# Redesigning a minibinder against a Bacteroidota peptidylprolyl isomerase

The target is a peptidylprolyl isomerase from Bacteroidota, possibly a single domain of a longer protein.

Target sequence: MKKYIVIILAAFALFACESSKNYSVQVANQKKKIKEYIAKHNLNILSSYPKDSVFKPADYLWENEDSIVFHLTQKGNGREVKVGDIVQVRWVQYTLDGKDSVSYWTTSDLSFPLEIMYNPNSAAERNNLNCIGWQSAIGKMKHSGAVADIIIPSPIGLLHAFNSVTAYRYKFTFLVLPK

The starting design is a 70-residue minibinder.

Starting binder sequence: RPQFLLVRKEGEQWIYEADPKTFEVLKKYKLPEVAKGIEEYFLIKKNGIYYIIFYDANGELQIIELKPEQ

Folding the sequences together gives this model.
């Protein structure tokens, strides 16, 4: 009995250790790819949000390696988003090498935006329709109609990005629904 | 009703038909070379058939039936 318990525990420890090591390597590689993107595009990393909310073309906010890389492309003309608001979101998702993309940007009679609640302080549900990275972006964008260019590391990304341990870049926008 | 995504993957362009609640891909429609590089388009449905409408690289209006890959 004790012999089999020890063997079983050792097996679980070996699998957990290998799993943790492989994931840690993938996360480290992802962080390296984000830094390579920053260097390749000559991005200027800001330490704090610009006082006038004006981002020069190369100005990107990156508070820490676990947060989004953020650029406000266009200020919104609408009201400031508040916790509990329903927002309509649109995006284009790009691989960091720029070769592949998925666009949910175009409006047409057959296309309708994704609606999510702005709730950045709640435990984020991990799915393919919302993530912590999007909530963080909306809070930094502030106003309905804003447009941002963002990089979301996988731990705060959509479920598919989390599962593939892949950082994606987004062109992202939202509209606050009228009450 | 489904959602639609414009996908660029491995040098080719697609329209993906996806579940509106999960974004699970239901069908893929390969776009022809004339659609390469488009960012703006319209989708319409007429008599059960989807069409994509866009201006090509030469500025010419294109209307193309979406045919499922399968």

Every structure and every binding outcome below is computed from models, not measured, so read each effect as a prediction.

1. The first mutant is F4D + F23E. In the template, the binder's Phe4, on its first strand, only grazes Ser103, Tyr104 and Leu110 of the target. The binder's Phe23 is in a loop and rests against the target's Trp91, Tyr104 and Leu129. Both substitutions swap an aromatic ring for an acid. Assessed for binding to the target, the F4D + F23E variant is predicted to bind far less strongly than the template, which stays unchanged. The model finds no reliable placement for either new side chain. A likely reason is that negative charges are poorly suited to a largely nonpolar surface, but the pair was tested together, so the blame can't be divided.

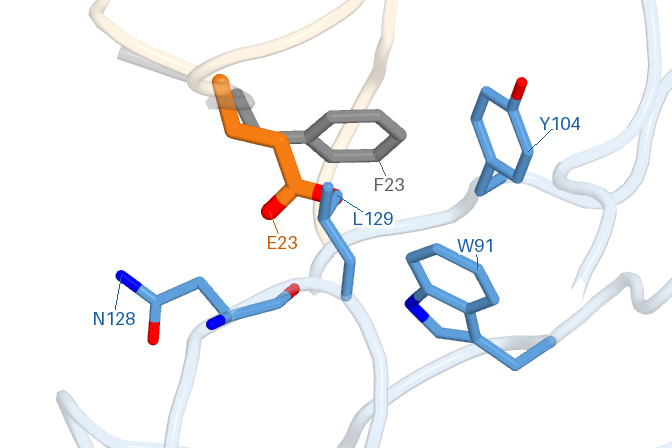
F23E in close-up, laid onto the earlier design's pose, with the old side chain gray, the new one orange and target residues Trp91, Tyr104, Asn128 and Leu129 blue. Only one of the repeated predictions is pictured each time, with dashes for its possible hydrogen bonds; some don't hold up in repeat predictions, and the text doesn't count them.

2. Next comes L6T + F23I. The binder's Leu6 lies on the first strand, where its backbone pairs by hydrogen bonding with the backbone of the target's Ser103. Phe23 is again the loop residue lying on Trp91, Tyr104 and Leu129. One substitution makes a greasy side chain small and polar; the other trades a flat ring for a branched aliphatic group. With L6T + F23I in place, the binder plausibly binds the target much worse, by prediction, and the template is kept. Once more the modelled complex is too uncertain to assign new contacts. Both positions lose nonpolar bulk, which may contribute, though the test can't say which substitution matters more.

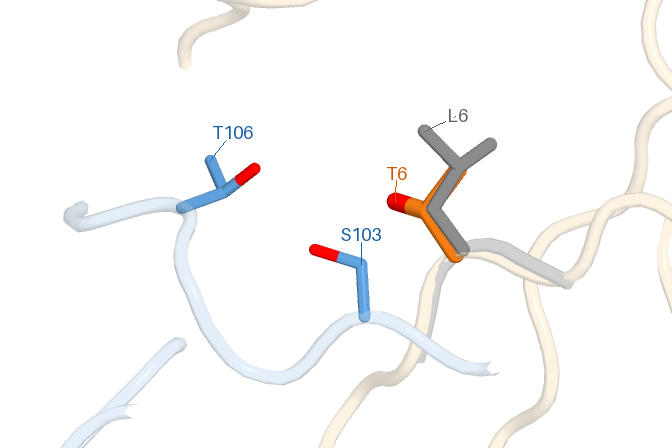
L6T in close-up, with target residues Ser103 and Thr106.

3. Y41D is a single substitution in a binder loop. Tyr41 lays its ring against the target's Thr106, and the mutant puts a short, charged aspartate there instead. With Y41D, the predicted affinity of the binder for the target falls, so Tyr41 stays. Asp41 does form a hydrogen bond to Thr106 through its own backbone, but the ring's packing is gone. The likeliest reading is that the new bond doesn't make up for the lost aromatic surface.

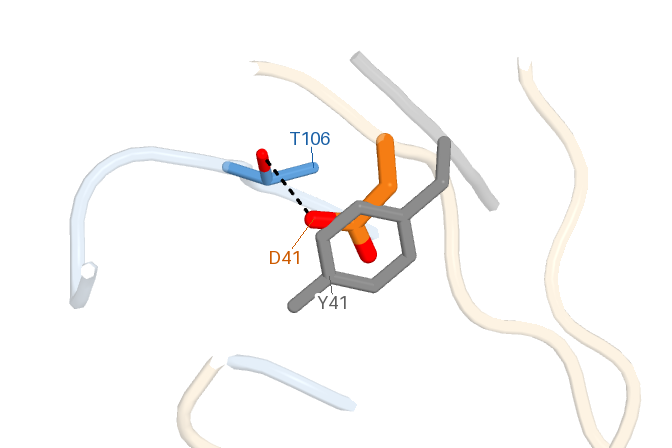
Y41D in close-up, with target residue Thr106.

4. K45R changes a residue on the binder's fourth strand. Lys45 makes only slight contact with the target's Leu110, and arginine keeps the positive charge while changing the shape of the side chain's end. After K45R, the binder is predicted to bind about as before, and the template keeps its lysine. Arg45 has the same faint contact with Leu110. With so little touching the target on either side of the swap, a small effect is unsurprising.

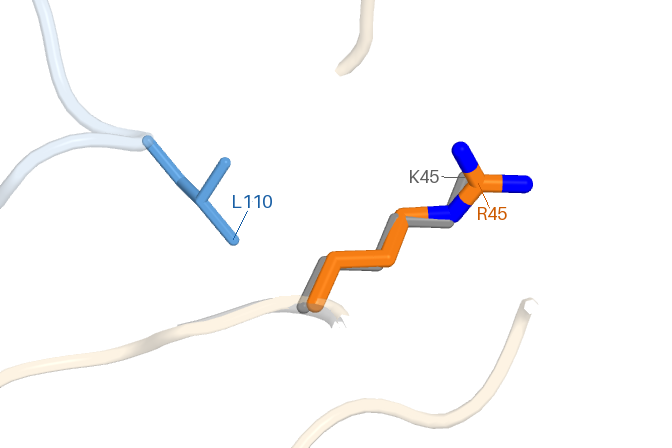
K45R in close-up, with target residue Leu110.

5. R8K turns to the first strand. In the template, the side chain of the binder's Arg8 hydrogen-bonds to the backbone of the target's Gly98 and Lys99, while the backbone of Arg8 pairs with that of Ser101. Lysine preserves the charge but has a different end group. For variant R8K, the predicted affinity is at rough parity, and Arg8 is retained. The backbone pairing with Ser101 survives, while the side-chain bonds to Gly98 and Lys99 are no longer seen. That suggests those two bonds add little in this model.

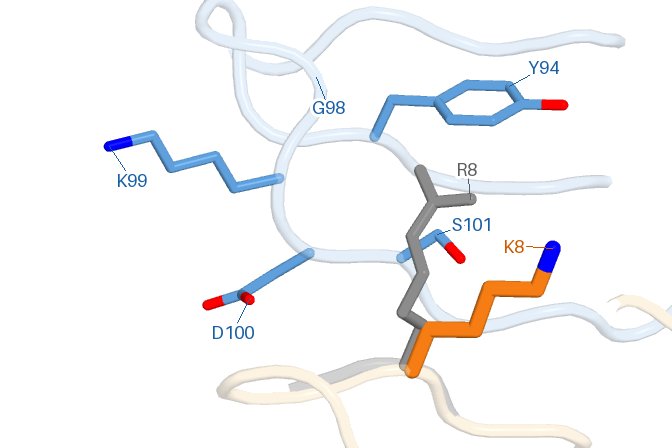
R8K in close-up, with target residues Tyr94, Gly98, Lys99, Asp100 and Ser101.

6. E10D + F23M pairs a conservative swap with a return to position 23. The binder's Glu10, in a loop, uses its backbone to hydrogen-bond to the target's Asp100. Phe23 still lies on Trp91, Tyr104 and Leu129. Aspartate shortens the acid by one carbon; methionine replaces the ring with a flexible, nonpolar chain. Assessed for binding, the E10D + F23M variant is predicted to bind more strongly than the template, and both substitutions are carried forward. Asp10 keeps the backbone bond but brings its negative charge close to that of Asp100. Met23 now rests on Asn128 and Leu129. Methionine's flexibility may help it fit this surface, although this mutant alone can't separate its effect from that of E10D.

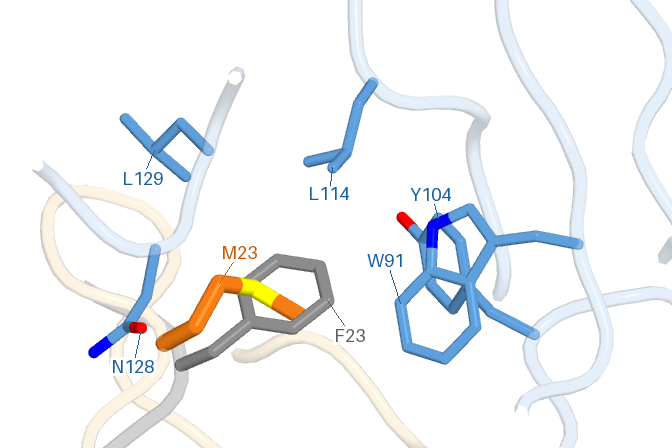
F23M in close-up, with target residues Trp91, Tyr104, Leu114, Asn128 and Leu129.

7. F42Q is made on the new template. The binder's Phe42, on the fourth strand, sits against the target's Ser108 and Asp109. Glutamine is smaller, uncharged and polar. With F42Q in place, the binder plausibly binds the target better, again by prediction, so Gln42 joins the template. It still packs against Ser108, while the packing on Asp109 drops away. A plausible reason is polarity: an amide is a more natural neighbor than a phenyl ring for a serine and an aspartate.

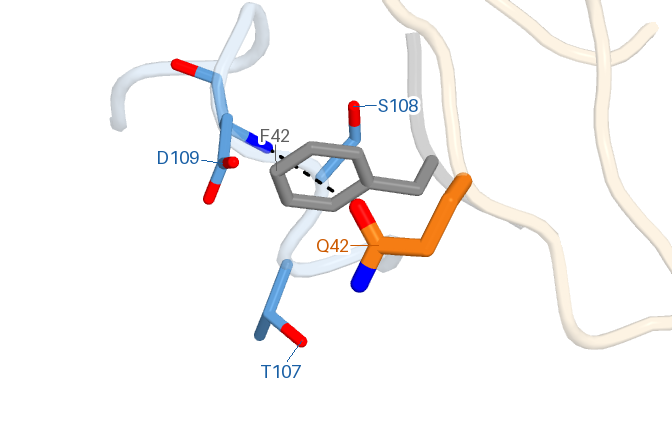
F42Q in close-up, with target residues Thr107, Ser108 and Asp109.

8. R8T + K46V combines two strand positions. In the current template, Arg8 contacts the target only through its backbone pairing with Ser101. The binder's Lys46, on the fourth strand, has no lasting contact with the target. Both substitutions remove a positive charge. With R8T + K46V, the predicted affinity stays roughly where it was, and neither change is adopted. Thr8 keeps the pairing with Ser101, and Val46, like Lys46, stays clear of the target. The unchanged contacts fit the unchanged outcome.

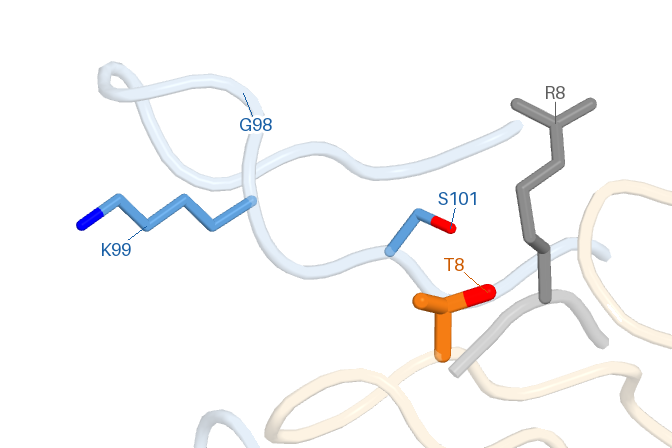
R8T in close-up, with target residues Gly98, Lys99 and Ser101.

9. K45E goes back to the lysine that grazes Leu110 and this time reverses its charge. After K45E, the binder likely binds much as before, according to the prediction, and Lys45 stays in the template. Glu45 brushes Leu110 just as lightly. Along with K45R, this suggests that the charge at position 45 matters little to the modelled interface.

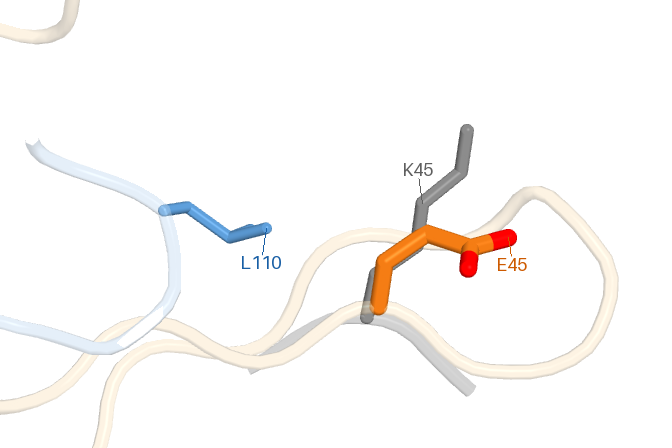
K45E in close-up, with target residue Leu110.

10. L43F enlarges a side chain on the fourth strand. The binder's Leu43 packs against the target's Leu110, one nonpolar residue against another, and phenylalanine offers a larger, flatter surface of the same general character. For variant L43F, the model predicts a loss of affinity, so Leu43 remains. Phe43 still packs on Leu110, so the listed contacts don't explain the drop. The ring's extra bulk may be hard to accommodate, but that is only a guess.

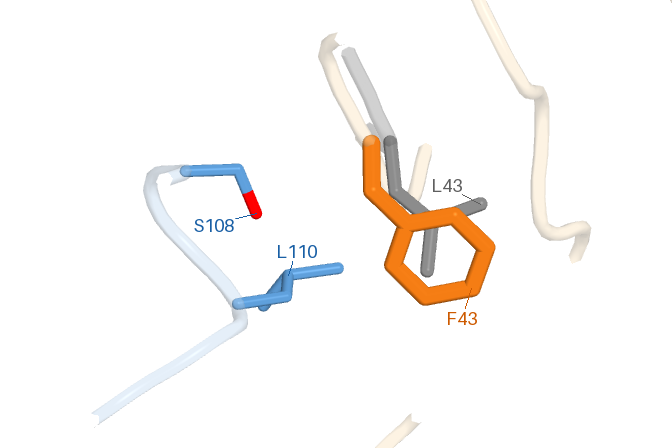
L43F in close-up, with target residues Ser108 and Leu110.

11. Q62N shortens a side chain on the binder's sixth strand. Gln62 has no steady contact with the target, and asparagine carries the same amide on a chain one carbon shorter. Assessed for binding, the Q62N variant is predicted to bind about as strongly as the template, which is left alone. Asn62 doesn't reach the target either, so there is no direct interaction to gain or lose.

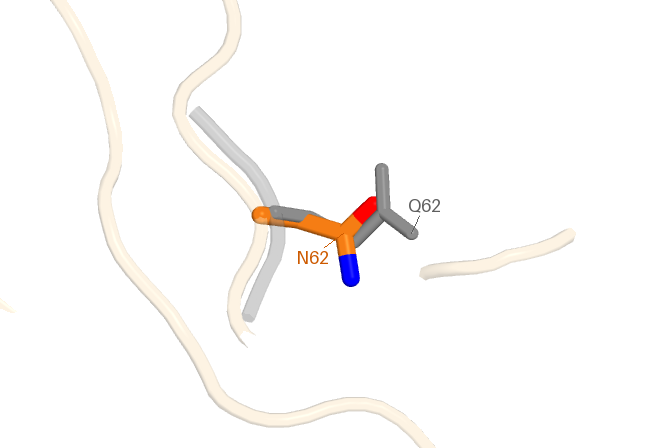
Q62N in close-up, with no target residue near enough to be drawn.

12. R8T + I64V brings back the threonine at position 8 with a different partner. Arg8 pairs with Ser101 through its backbone, and the binder's Ile64, on the sixth strand, has no steady contact with the target. Valine is one carbon smaller than isoleucine. With R8T + I64V in place, the binder plausibly binds the target worse, by prediction, and the template stands. Thr8 keeps its backbone pairing and Val64 remains out of contact, so the interface offers no explanation. R8T made no clear difference alongside K46V, which casts some suspicion on I64V, but neither substitution has been tested alone.

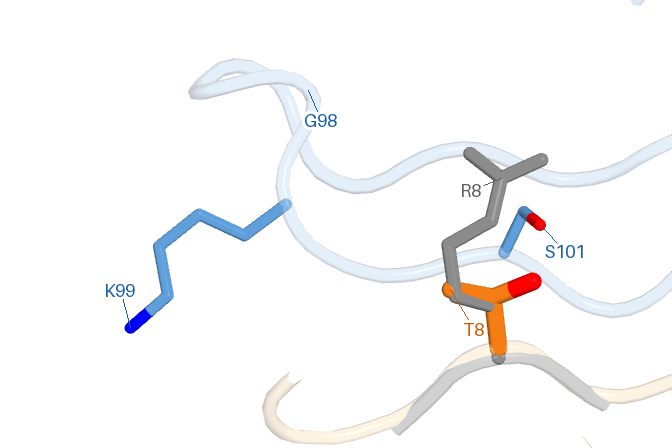
R8T in close-up, from the mutant that also carries I64V, with target residues Gly98, Lys99 and Ser101.

13. V7I + L43F adds a first-strand change to the phenylalanine seen earlier. The binder's Val7 packs on the target's Val102, while Leu43 packs on Leu110. Both substitutions add nonpolar bulk. With V7I + L43F, the predicted affinity falls sharply, and both original residues are kept. The model can't place the mutant's side chains with confidence. L43F was already unfavorable by itself; V7I may add to the harm through crowding, but it was never tested alone.

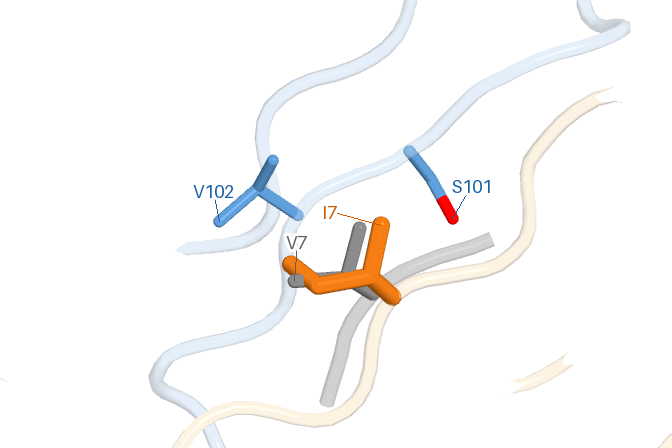
V7I in close-up, laid onto the earlier design's pose, with target residues Ser101 and Val102.

14. D10E restores the starting residue at position 10. In the template, Asp10 bonds through its backbone to the target's Asp100 and also holds its negative charge close to that residue. After D10E, the binder is expected to bind about as before, so Asp10 stays. Glu10 keeps the backbone bond without the close approach of like charges. That near-parity hints that F23M, rather than E10D, supplied most of the earlier gain from the pair.

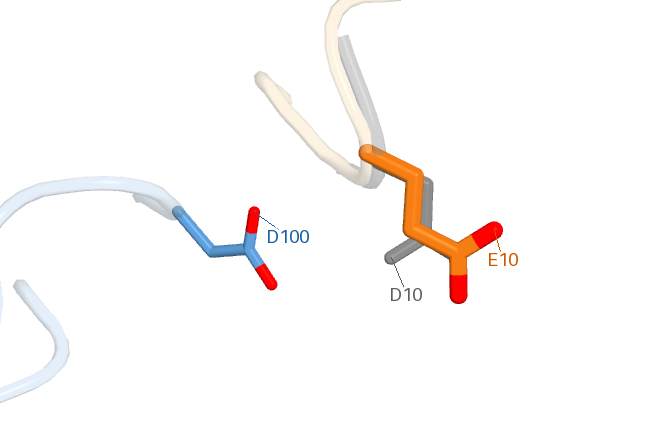
D10E in close-up, with target residue Asp100.

15. A18V lies on the binder's second strand, where Ala18 has no steady contact with the target. Valine adds a little nonpolar bulk. For variant A18V, the prediction is a gain in affinity, and Val18 is carried forward. Val18 doesn't touch the target itself, but Met23 now also packs on the target's Trp91. The benefit may therefore be indirect, with the added bulk slightly shifting the binder's own packing.

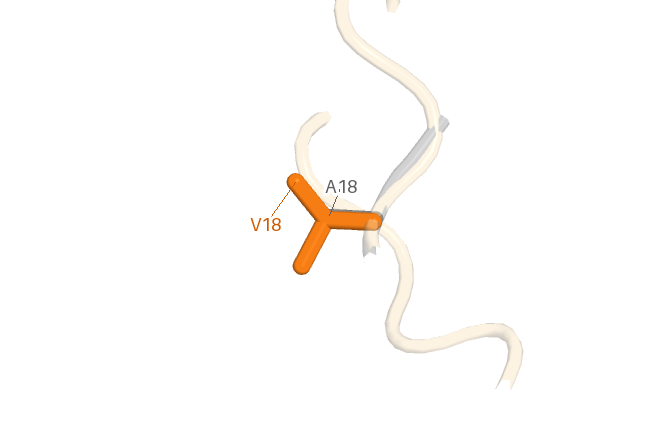
A18V in close-up, with no target residue near enough to be drawn.

16. L6D returns to the strand residue whose backbone pairs with Ser103. The substitution replaces leucine's nonpolar side chain with a charged one. Assessed for binding, the L6D variant is predicted to bind less strongly than the template, and Leu6 is retained. The backbone pairing with Ser103 is intact, so that contact doesn't account for the loss. A charge may simply be less welcome here than a nonpolar side chain.

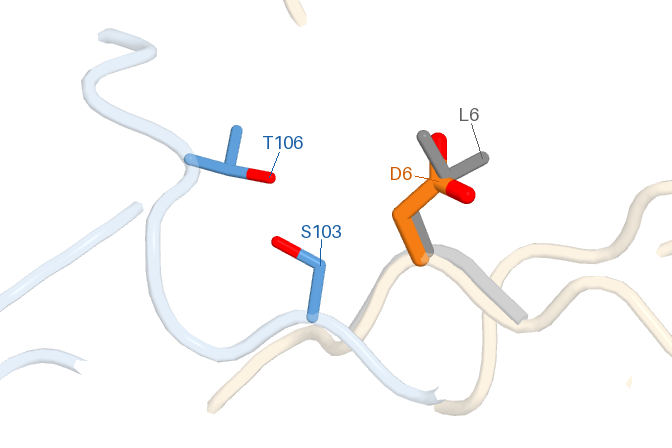
L6D in close-up, with target residues Ser103 and Thr106.

The best design overall is the mutant from trial 15, which carries E10D, F23M, F42Q and A18V. It is predicted to bind far better than the starting design, and its modelled interface is confident.

Final binder sequence: RPQFLLVRKDGEQWIYEVDPKTMEVLKKYKLPEVAKGIEEYQLIKKNGIYYIIFYDANGELQIIELKPEQ

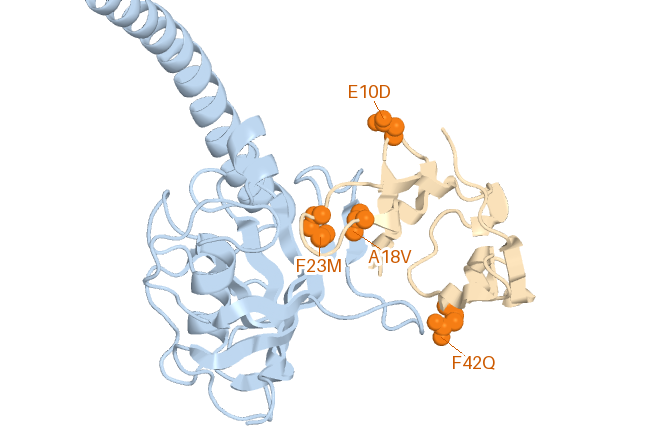
The whole final complex, with the target pale blue, the binder pale orange and the side chains that differ from the start shown as orange spheres.

What does this target want from a binder? The predictions favor a first strand that pairs with the target's edge, through the backbones of Leu6 with Ser103 and Arg8 with Ser101. Position 6 favors a nonpolar side chain: aspartate weakened predicted binding, and threonine did badly in a pair. Position 8 tolerates lysine, and its side chain seems less important than its backbone. Val7 is best left alone, though the case against isoleucine comes only from a double mutant.

At position 23, the predictions favor flexible, nonpolar methionine over phenylalanine, facing Trp91, Tyr104, Asn128 and Leu129. Glutamate and isoleucine there appeared only in failing pairs, so they are options to avoid with some doubt. Position 41 favors tyrosine against Thr106, position 42 a polar glutamine beside Ser108 and Asp109, and position 43 leucine, not phenylalanine, against Leu110. Position 10 accepts either acid, and position 45 accepts either charge.

Gln3 and Leu5 also contact Tyr104 in the final model, but neither was varied, so their importance is untested. Finally, residues away from the interface deserve attention: A18V is predicted to help without touching the target at all.